User: The target is a MerR family transcriptional regulator from Micrococcales.

Target sequence: MYAISVAAELVGTGQQNLRLYERKGLLEPGCTEGGTRRYSEEDLVTLRRIAELLAQGLNLSGISLVLSLETENTALKNELTHHRARTSTQRRPRADTNADTRGPPQT

Starting nanobody, numbered sequentially along the chain: QLQLVESGGGLVQAGGSMRLSCAASRNTYFRYMGWHRQAPGKQRELVAKIQLDHTYYADSVKGRFTISRDNTKNTVYLQMNSLKVEDTAVYYCAALNTSRTGYHWGQGTQVTVSS

Computed backbone of the complex, before any changes:
Amino acid sequence: MYAISVAAELVGTGQQNLRLYERKGLLEPGCTEGGTRRYSEEDLVTLRRIAELLAQGLNLSGISLVLSLETENTALKNELTHHRARTSTQRRPRADTNADTRGPPQT
Amino acid sequence: QLQLVESGGGLVQAGGSMRLSCAASRNTYFRYMGWHRQAPGKQRELVAKIQLDHTYYADSVKGRFTISRDNTKNTVYLQMNSLKVEDTAVYYCAALNTSRTGYHWGQGTQVTVSS
Repeated sequence: MYAISVAAELVGTGQQNLRLYERKGLLEPGCTEGGTRRYSEEDLVTLRRIAELLAQGLNLSGISLVLSLETENTALKNELTHHRARTSTQRRPRADTNADTRGPPQT
Repeated sequence: QLQLVESGGGLVQAGGSMRLSCAASRNTYFRYMGWHRQAPGKQRELVAKIQLDHTYYADSVKGRFTISRDNTKNTVYLQMNSLKVEDTAVYYCAALNTSRTGYHWGQGTQVTVSS
């Protein structure tokens, strides 16, 4: 877990940008009992991706869509791998991999 | 942490209308937000989703359901019109995690459509 100043330095951006991303819902850092923000390794991965997409000329709206598409794509790839593992004893994998219905309600 | 609270479910006659609400504890305008449903004995299915102002609907509800949001209240709505008995399910609000794995889920709200 990283303090905001360390996270900002590791990513190469200003602390005000990290606060903006949280306010916009692009980032959900942890928080101590005193309200101090803590950034995980996963948060740094997200921050680096935001920095890359900004450098490519996207605005925050476009970045939010790309991040969501990447997450959905990873979920579909994982489902395809799981489907192929289930069907590896049955021959050819199927091409249909719709995964929008996965995951139970919780937590 | 992000928290989602659904409300608005209940019993309604076929052909009737109902609006579900999902109150979020944080701003979700940039977040993928969705409504899913699970009928008894069936897999959970996506009903509608919104991100920014872009919307998507499952074919089974297109033209009857409308997803919308009120950014001042951090609330996403599902307006359900022309309800059918087959719309009976537990409806869940979902938000895509910023950690790029999985979803935050609400507790669910029961919608029962009687003939």

Advisor: Every structure and binding outcome discussed here is computationally predicted, not measured.

User: What does L96S in the binder's CDR3 do?

Advisor: It ranks far worse than the start. L96 rests against the target's S68 and T71, and the serine variant cannot be placed reliably. Serine is probably too small and polar to cover that stretch of helix.

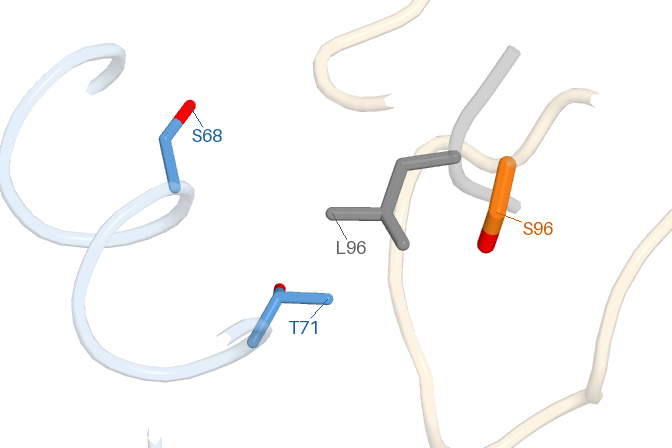
L96S, with the old side chain in gray, the new one in orange and target residues S68 and T71 in blue. The close-ups each come from a single predicted structure, whose polar contacts are dashed; the text goes by what most predictions agree on, which may be fewer bonds.

User: And G102E, in the same loop?

Advisor: Predicted binding is reduced. The glycine has no lasting contact with the target and the variant's pose is uncertain, so the contacts offer no explanation.

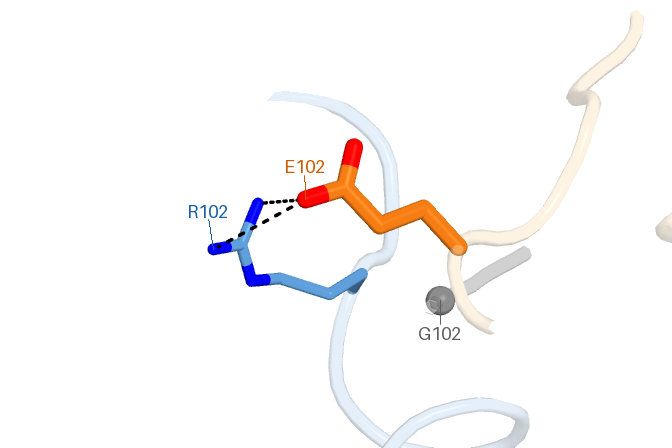
G102E, shown with the target's R102.

User: How does F30D in CDR1 fare?

Advisor: It is predicted to be strongly deleterious. The F30 ring sits among the target's K24, L26, L60, S61 and S64, and no dependable pose emerges with aspartate. A short, charged side chain is likely a poor match for this leucine-lined patch.

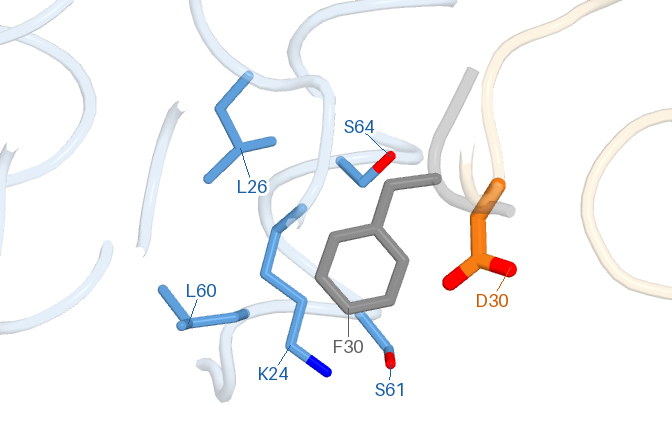
F30D among target residues K24, L26, L60, S61 and S64.

User: What about Q51I in CDR2?

Advisor: It underperforms in silico, leaving the start as the running best. Q51 hydrogen-bonds to the target's S68 and the backbone of S64 while lying against L65. The variant's placement is unclear, but an isoleucine side chain cannot make those bonds, which may be the cost.

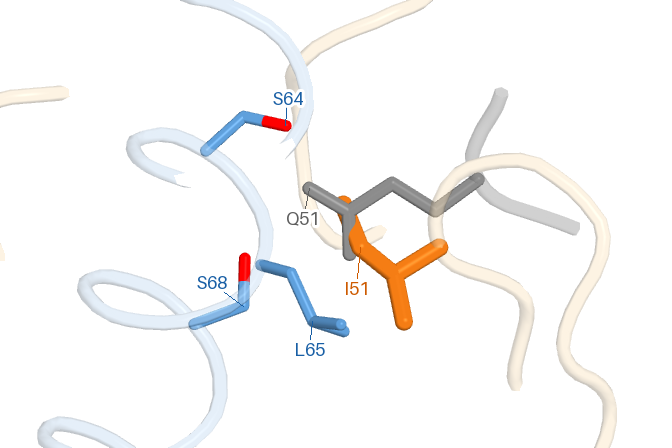
Q51I beside target residues S64, L65 and S68.

User: The next step pairs T28I in CDR1 with R100T in CDR3. What happens?

Advisor: The modelled interface improves greatly, and this becomes the running best. Binder position 28 makes no steady contact before or after. R100 lies against the target's L67 and forms a salt bridge with E70, and threonine gives up both.

The binder also shifts. Its F30 gains a backbone-to-backbone hydrogen bond with target K24, and its N27 meets target R23. Binder T98 moves onto the target's L67, losing its packing with L26 and L27 and its bond to the E28 backbone. Removing the long arginine may let the loops settle better, but neither mutation is tested alone.

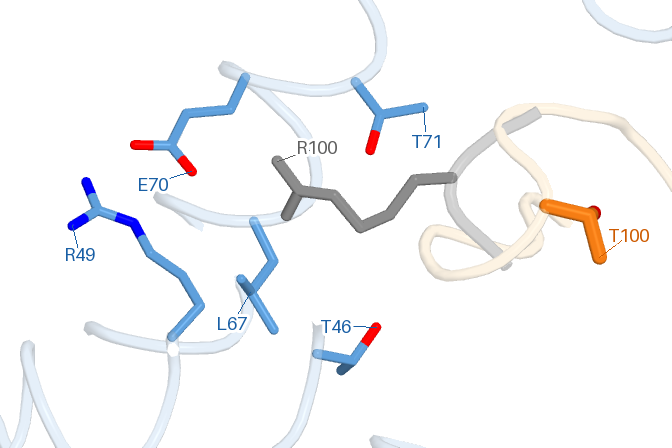
R100T with target residues T46, R49, L67, E70 and T71.

User: With those carried forward, what do F30D and L96T do together?

Advisor: The pair ranks far worse and yields no trustworthy pose. It removes both the ring that sits by the target's L26 and L60 and the leucine covering S68 and T71. Given its earlier result, F30D could explain the drop by itself.

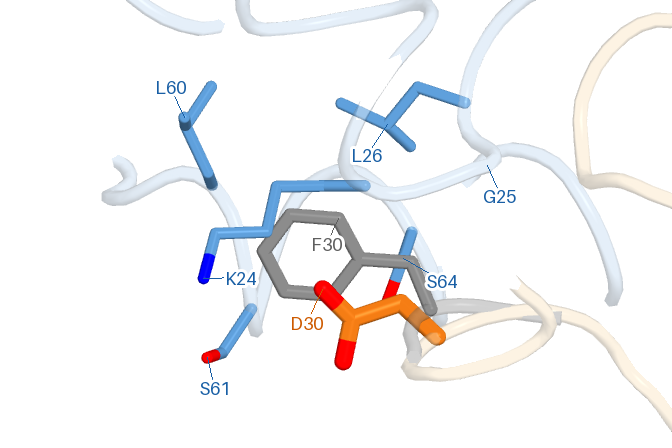
F30D, overlaid on the earlier design's pose, with target residues K24, G25, L26, L60, S61 and S64.

User: What is the effect of R31N in CDR1?

Advisor: Predicted binding is sharply reduced. R31 touches the target's G25 and forms a salt bridge with E28, whereas asparagine only hydrogen-bonds to the G25 backbone. The pose moves, and the binder's N27 and F30 lose their bonds to the backbone of target R23 and K24. In this design, the arginine may help hold CDR1 in position.

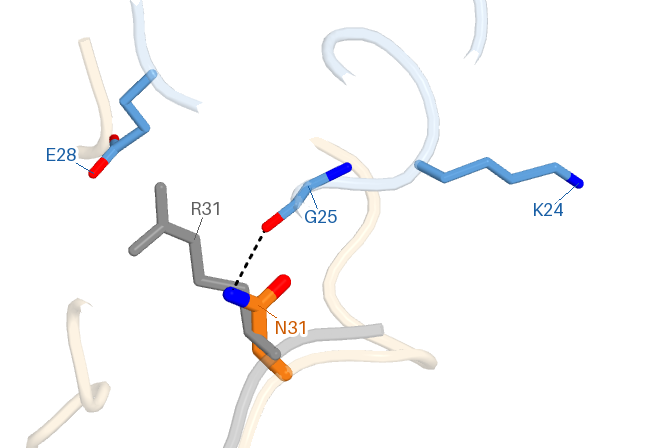
R31N near target residues K24, G25 and E28.

User: Staying in CDR1, what about Y29F with Y32F?

Advisor: The modelled interface deteriorates badly. In the running best, Y29 leans on target K24, while Y32 contacts the target's S68 and E72 and hydrogen-bonds to the latter. Phenylalanine keeps each ring but drops its hydroxyl. With no reliable pose for the variant, it is unclear which loss matters.

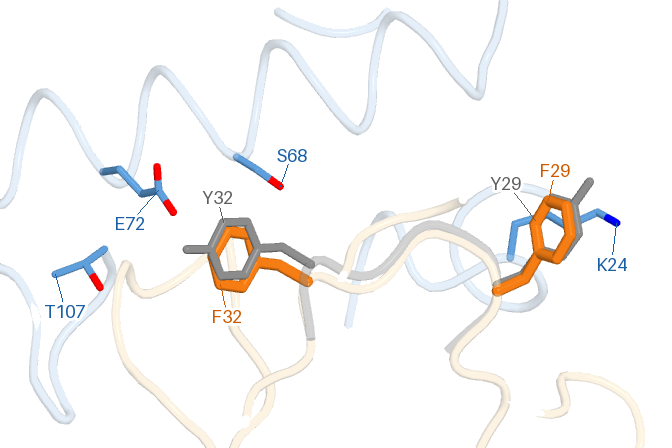
Y32F and Y29F with target residues K24, S68, E72 and T107.

User: And Y103H in CDR3?

Advisor: This mutation underperforms in silico by a wide margin. Y103 only grazes T101 in the target's C-terminal tail, and the histidine variant has no well-defined placement. So slight a contact does not account for the result.

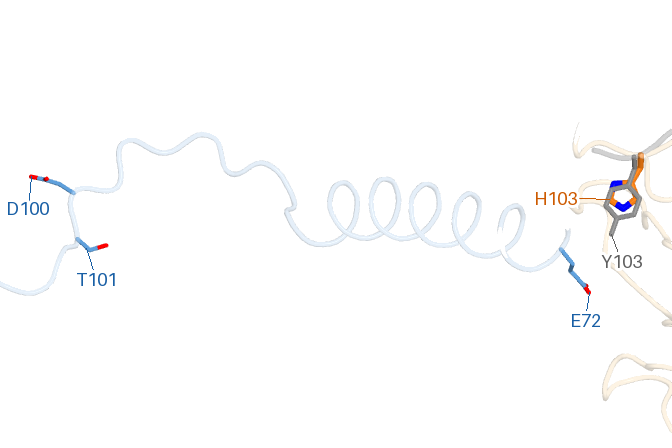
Y103H with target residues E72, D100 and T101.

User: How about Y29S combined with Y103L?

Advisor: Together they are predicted to be highly deleterious, and the pose is uncertain. Serine removes the ring lying against target K24, and leucine replaces the tyrosine that brushes the target's tail. Either could be responsible, so the effect cannot be assigned to one position.

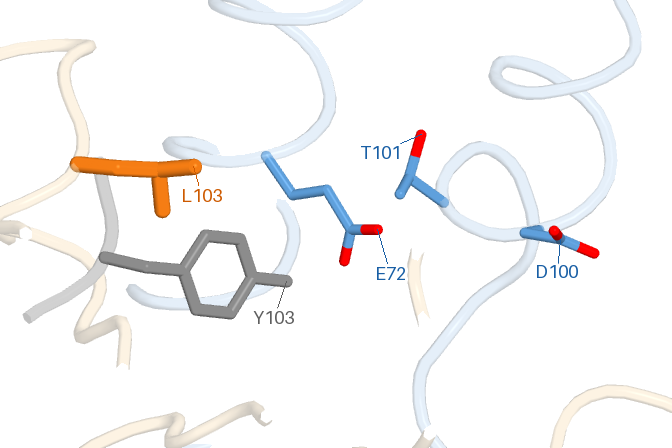
Y103L with target residues E72, D100 and T101.

User: What does T98V in CDR3 do?

Advisor: It outperforms the running best in silico and is carried forward. Threonine and valine both sit against the target's L67. Valine has nearly the same shape but carries a methyl in place of the hydroxyl, which plausibly suits a leucine neighbor better. Elsewhere, binder W105 loses touch with the target's G103 and P104.

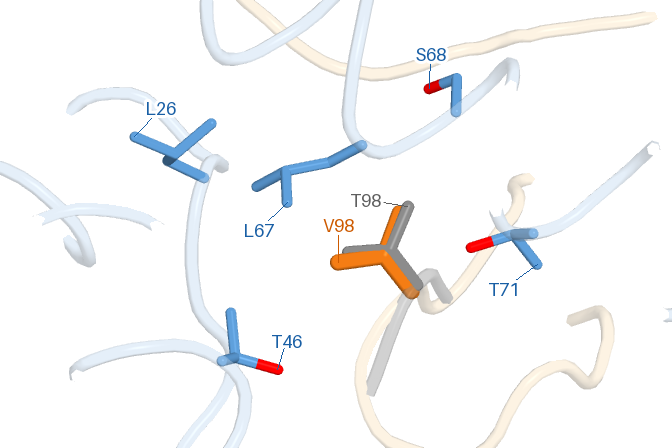
T98V among target residues L26, T46, L67, S68 and T71.

User: On that design, how does R31N do alongside T101S in CDR3?

Advisor: The combination is predicted to be neutral, and the running best stays. N31 again trades the salt bridge with target E28 for a bond to the G25 backbone. Binder T101 rests on target T71, which serine scarcely reaches. As the pose shifts, CDR1 also loses contacts with the target's R23 and K24.

The contacts don't reveal why R31N is tolerated here. Either T98V or T101S might compensate, so the need for arginine seems to depend on context.

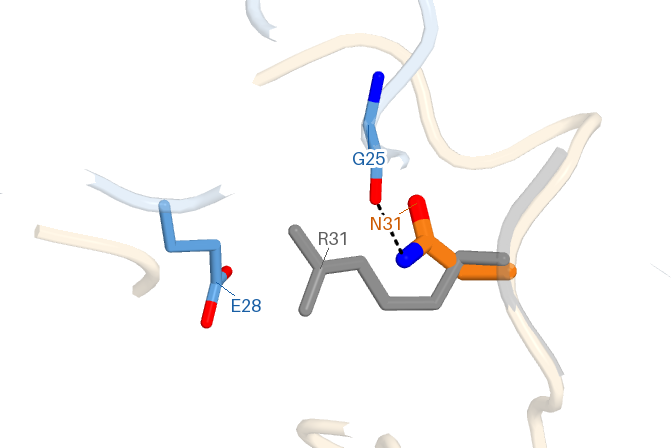
R31N beside target residues G25 and E28.

User: What happens with Q51I plus H104Y in CDR3?

Advisor: This step ranks worse. Isoleucine touches the target's S64 and L65 but lacks glutamine's hydrogen bonds. H104 hydrogen-bonds to target E28, which tyrosine only skims, and binder N97 loses its bond to E28 as well. Binder R26 gains a salt bridge to that glutamate and binder T101 reaches target T74, but these apparently do not make up for the lost bonds.

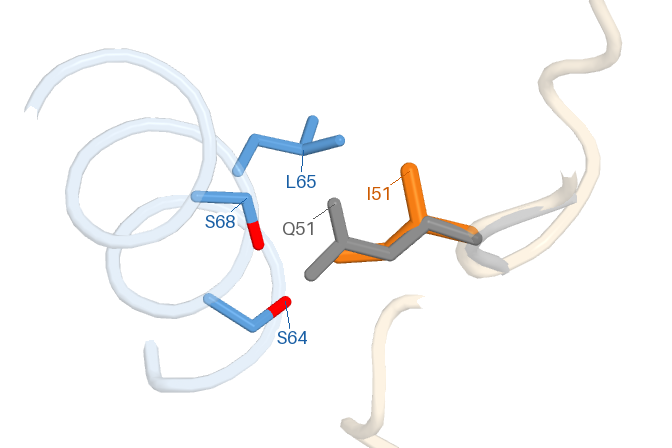
Q51I with target residues S64, L65 and S68.

User: And F30D with T101P?

Advisor: Predicted binding is greatly reduced, with no credible pose. The binder loses its ring in the patch around target L26 and L60, along with the threonine that meets target T71. F30D is the likelier cause, judging from its effect alone.

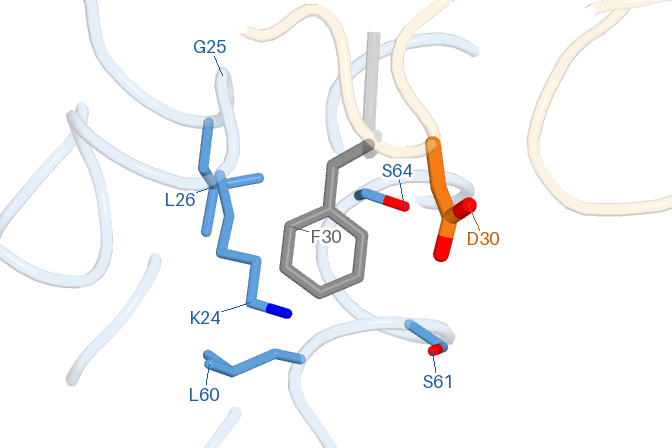
F30D, superimposed on the earlier design's pose, with target residues K24, G25, L26, L60, S61 and S64.

User: What if T101P comes with Y32L?

Advisor: Predicted binding is essentially unchanged, and neither mutation is kept. Leucine retains Y32's contact with target S68 but not with E72, and proline hardly meets target T71. In the shifted pose, binder V98 moves from target L67 to L27, and binder N97 loses its bond to target E28. The binder's R31 and T100 pick up the target's G25 and E42, respectively. Gains may offset losses, and Y32's hydrogen bond appears dispensable here.

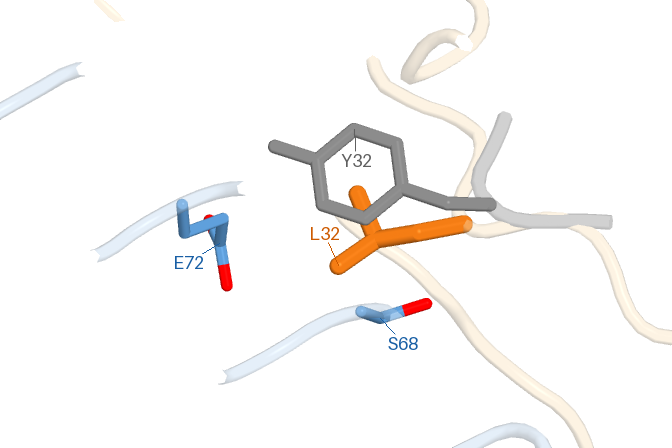
Y32L next to target residues S68 and E72.

User: How does G102E fare on the current running best?

Advisor: It is predicted to be beneficial, giving a new running best. Neither glycine nor glutamate contacts the target consistently, so the contacts leave the gain unexplained. The same mutation ranks worse on the starting design, which suggests that it depends on the intervening changes, perhaps nearby R100T or T98V.

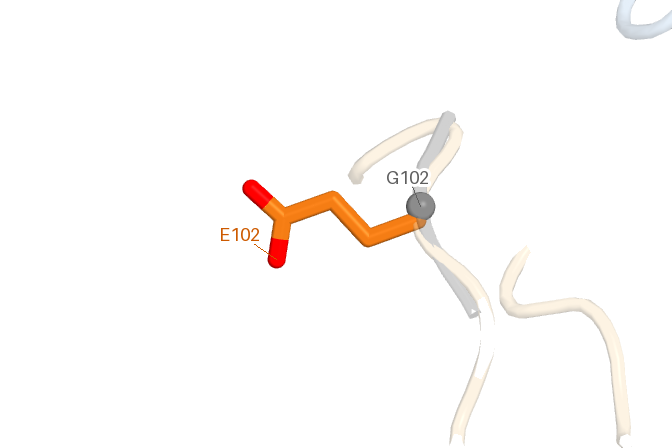
G102E, with no target residue near enough to be drawn.

User: What about Q51L together with L96Y?

Advisor: The modelled interface deteriorates severely. L51 keeps the contact with the target's L65 but loses the hydrogen bonds to S64 and S68. Y96 lies against the target's S68 and E72, bonding to T71 and the E72 backbone.

The pose changes, bringing binder V98 onto target S68 and binder Y103 into a bond with target E72. However, the binder's Y29 leaves target K24, and its Y32 and N97 lose their bonds to target E72 and E28. The bulky tyrosine may displace the binder, though its effect cannot be separated from the loss of glutamine.

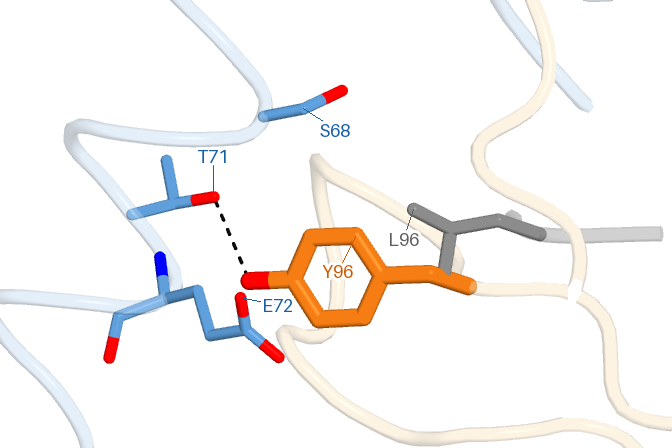
L96Y with target residues S68, T71 and E72.

User: Which design is best overall?

Advisor: The one carrying T28I, T98V, R100T and G102E. It ranks far better than the start, and its interface is predicted with confidence.

Final sequence: QLQLVESGGGLVQAGGSMRLSCAASRNIYFRYMGWHRQAPGKQRELVAKIQLDHTYYADSVKGRFTISRDNTKNTVYLQMNSLKVEDTAVYYCAALNVSTTEYHWGQGTQVTVSS

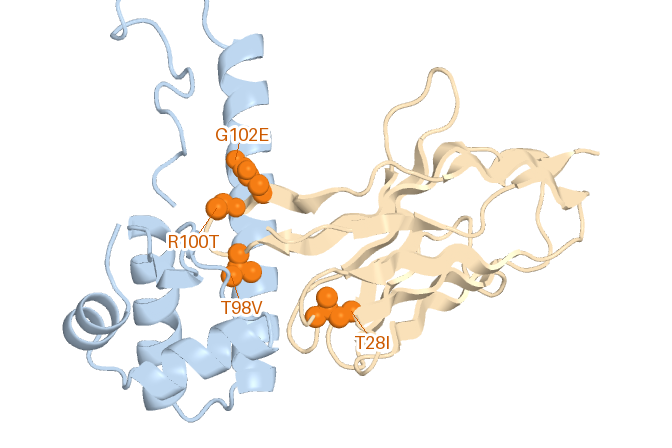
The whole final complex, with the target in pale blue, the binder in pale orange and side chains that differ from the start as orange spheres.

User: What does this target want from a binder?

Advisor: The predictions favor hydrophobic packing on its helices, bordered by polar contacts. On the binder, that means an aromatic F30 in the patch around target L26 and L60, a leucine at 96 over target S68 and T71, and a small nonpolar V98 against target L67. Binder position 51 does best with glutamine, which can bond to the target's S64 backbone and S68.

Acidic target residues find partners in the final model: E28 with the binder's R31, N97 and H104, E72 with its Y32 and K49, and D43 with its S99. Of these, K49, N97 and S99 are untested, as are the binder's L52 and H54 against target L65.

The predictions disfavor aspartate at binder position 30, serine at 96 and aliphatic replacements at 51. The binder's Y29 and Y103 are safest kept, although Y29 changes only in pairs and Y103's role is unexplained. Its R100 salt bridge can be given up, while R31N and G102E need to be judged in the design that carries them.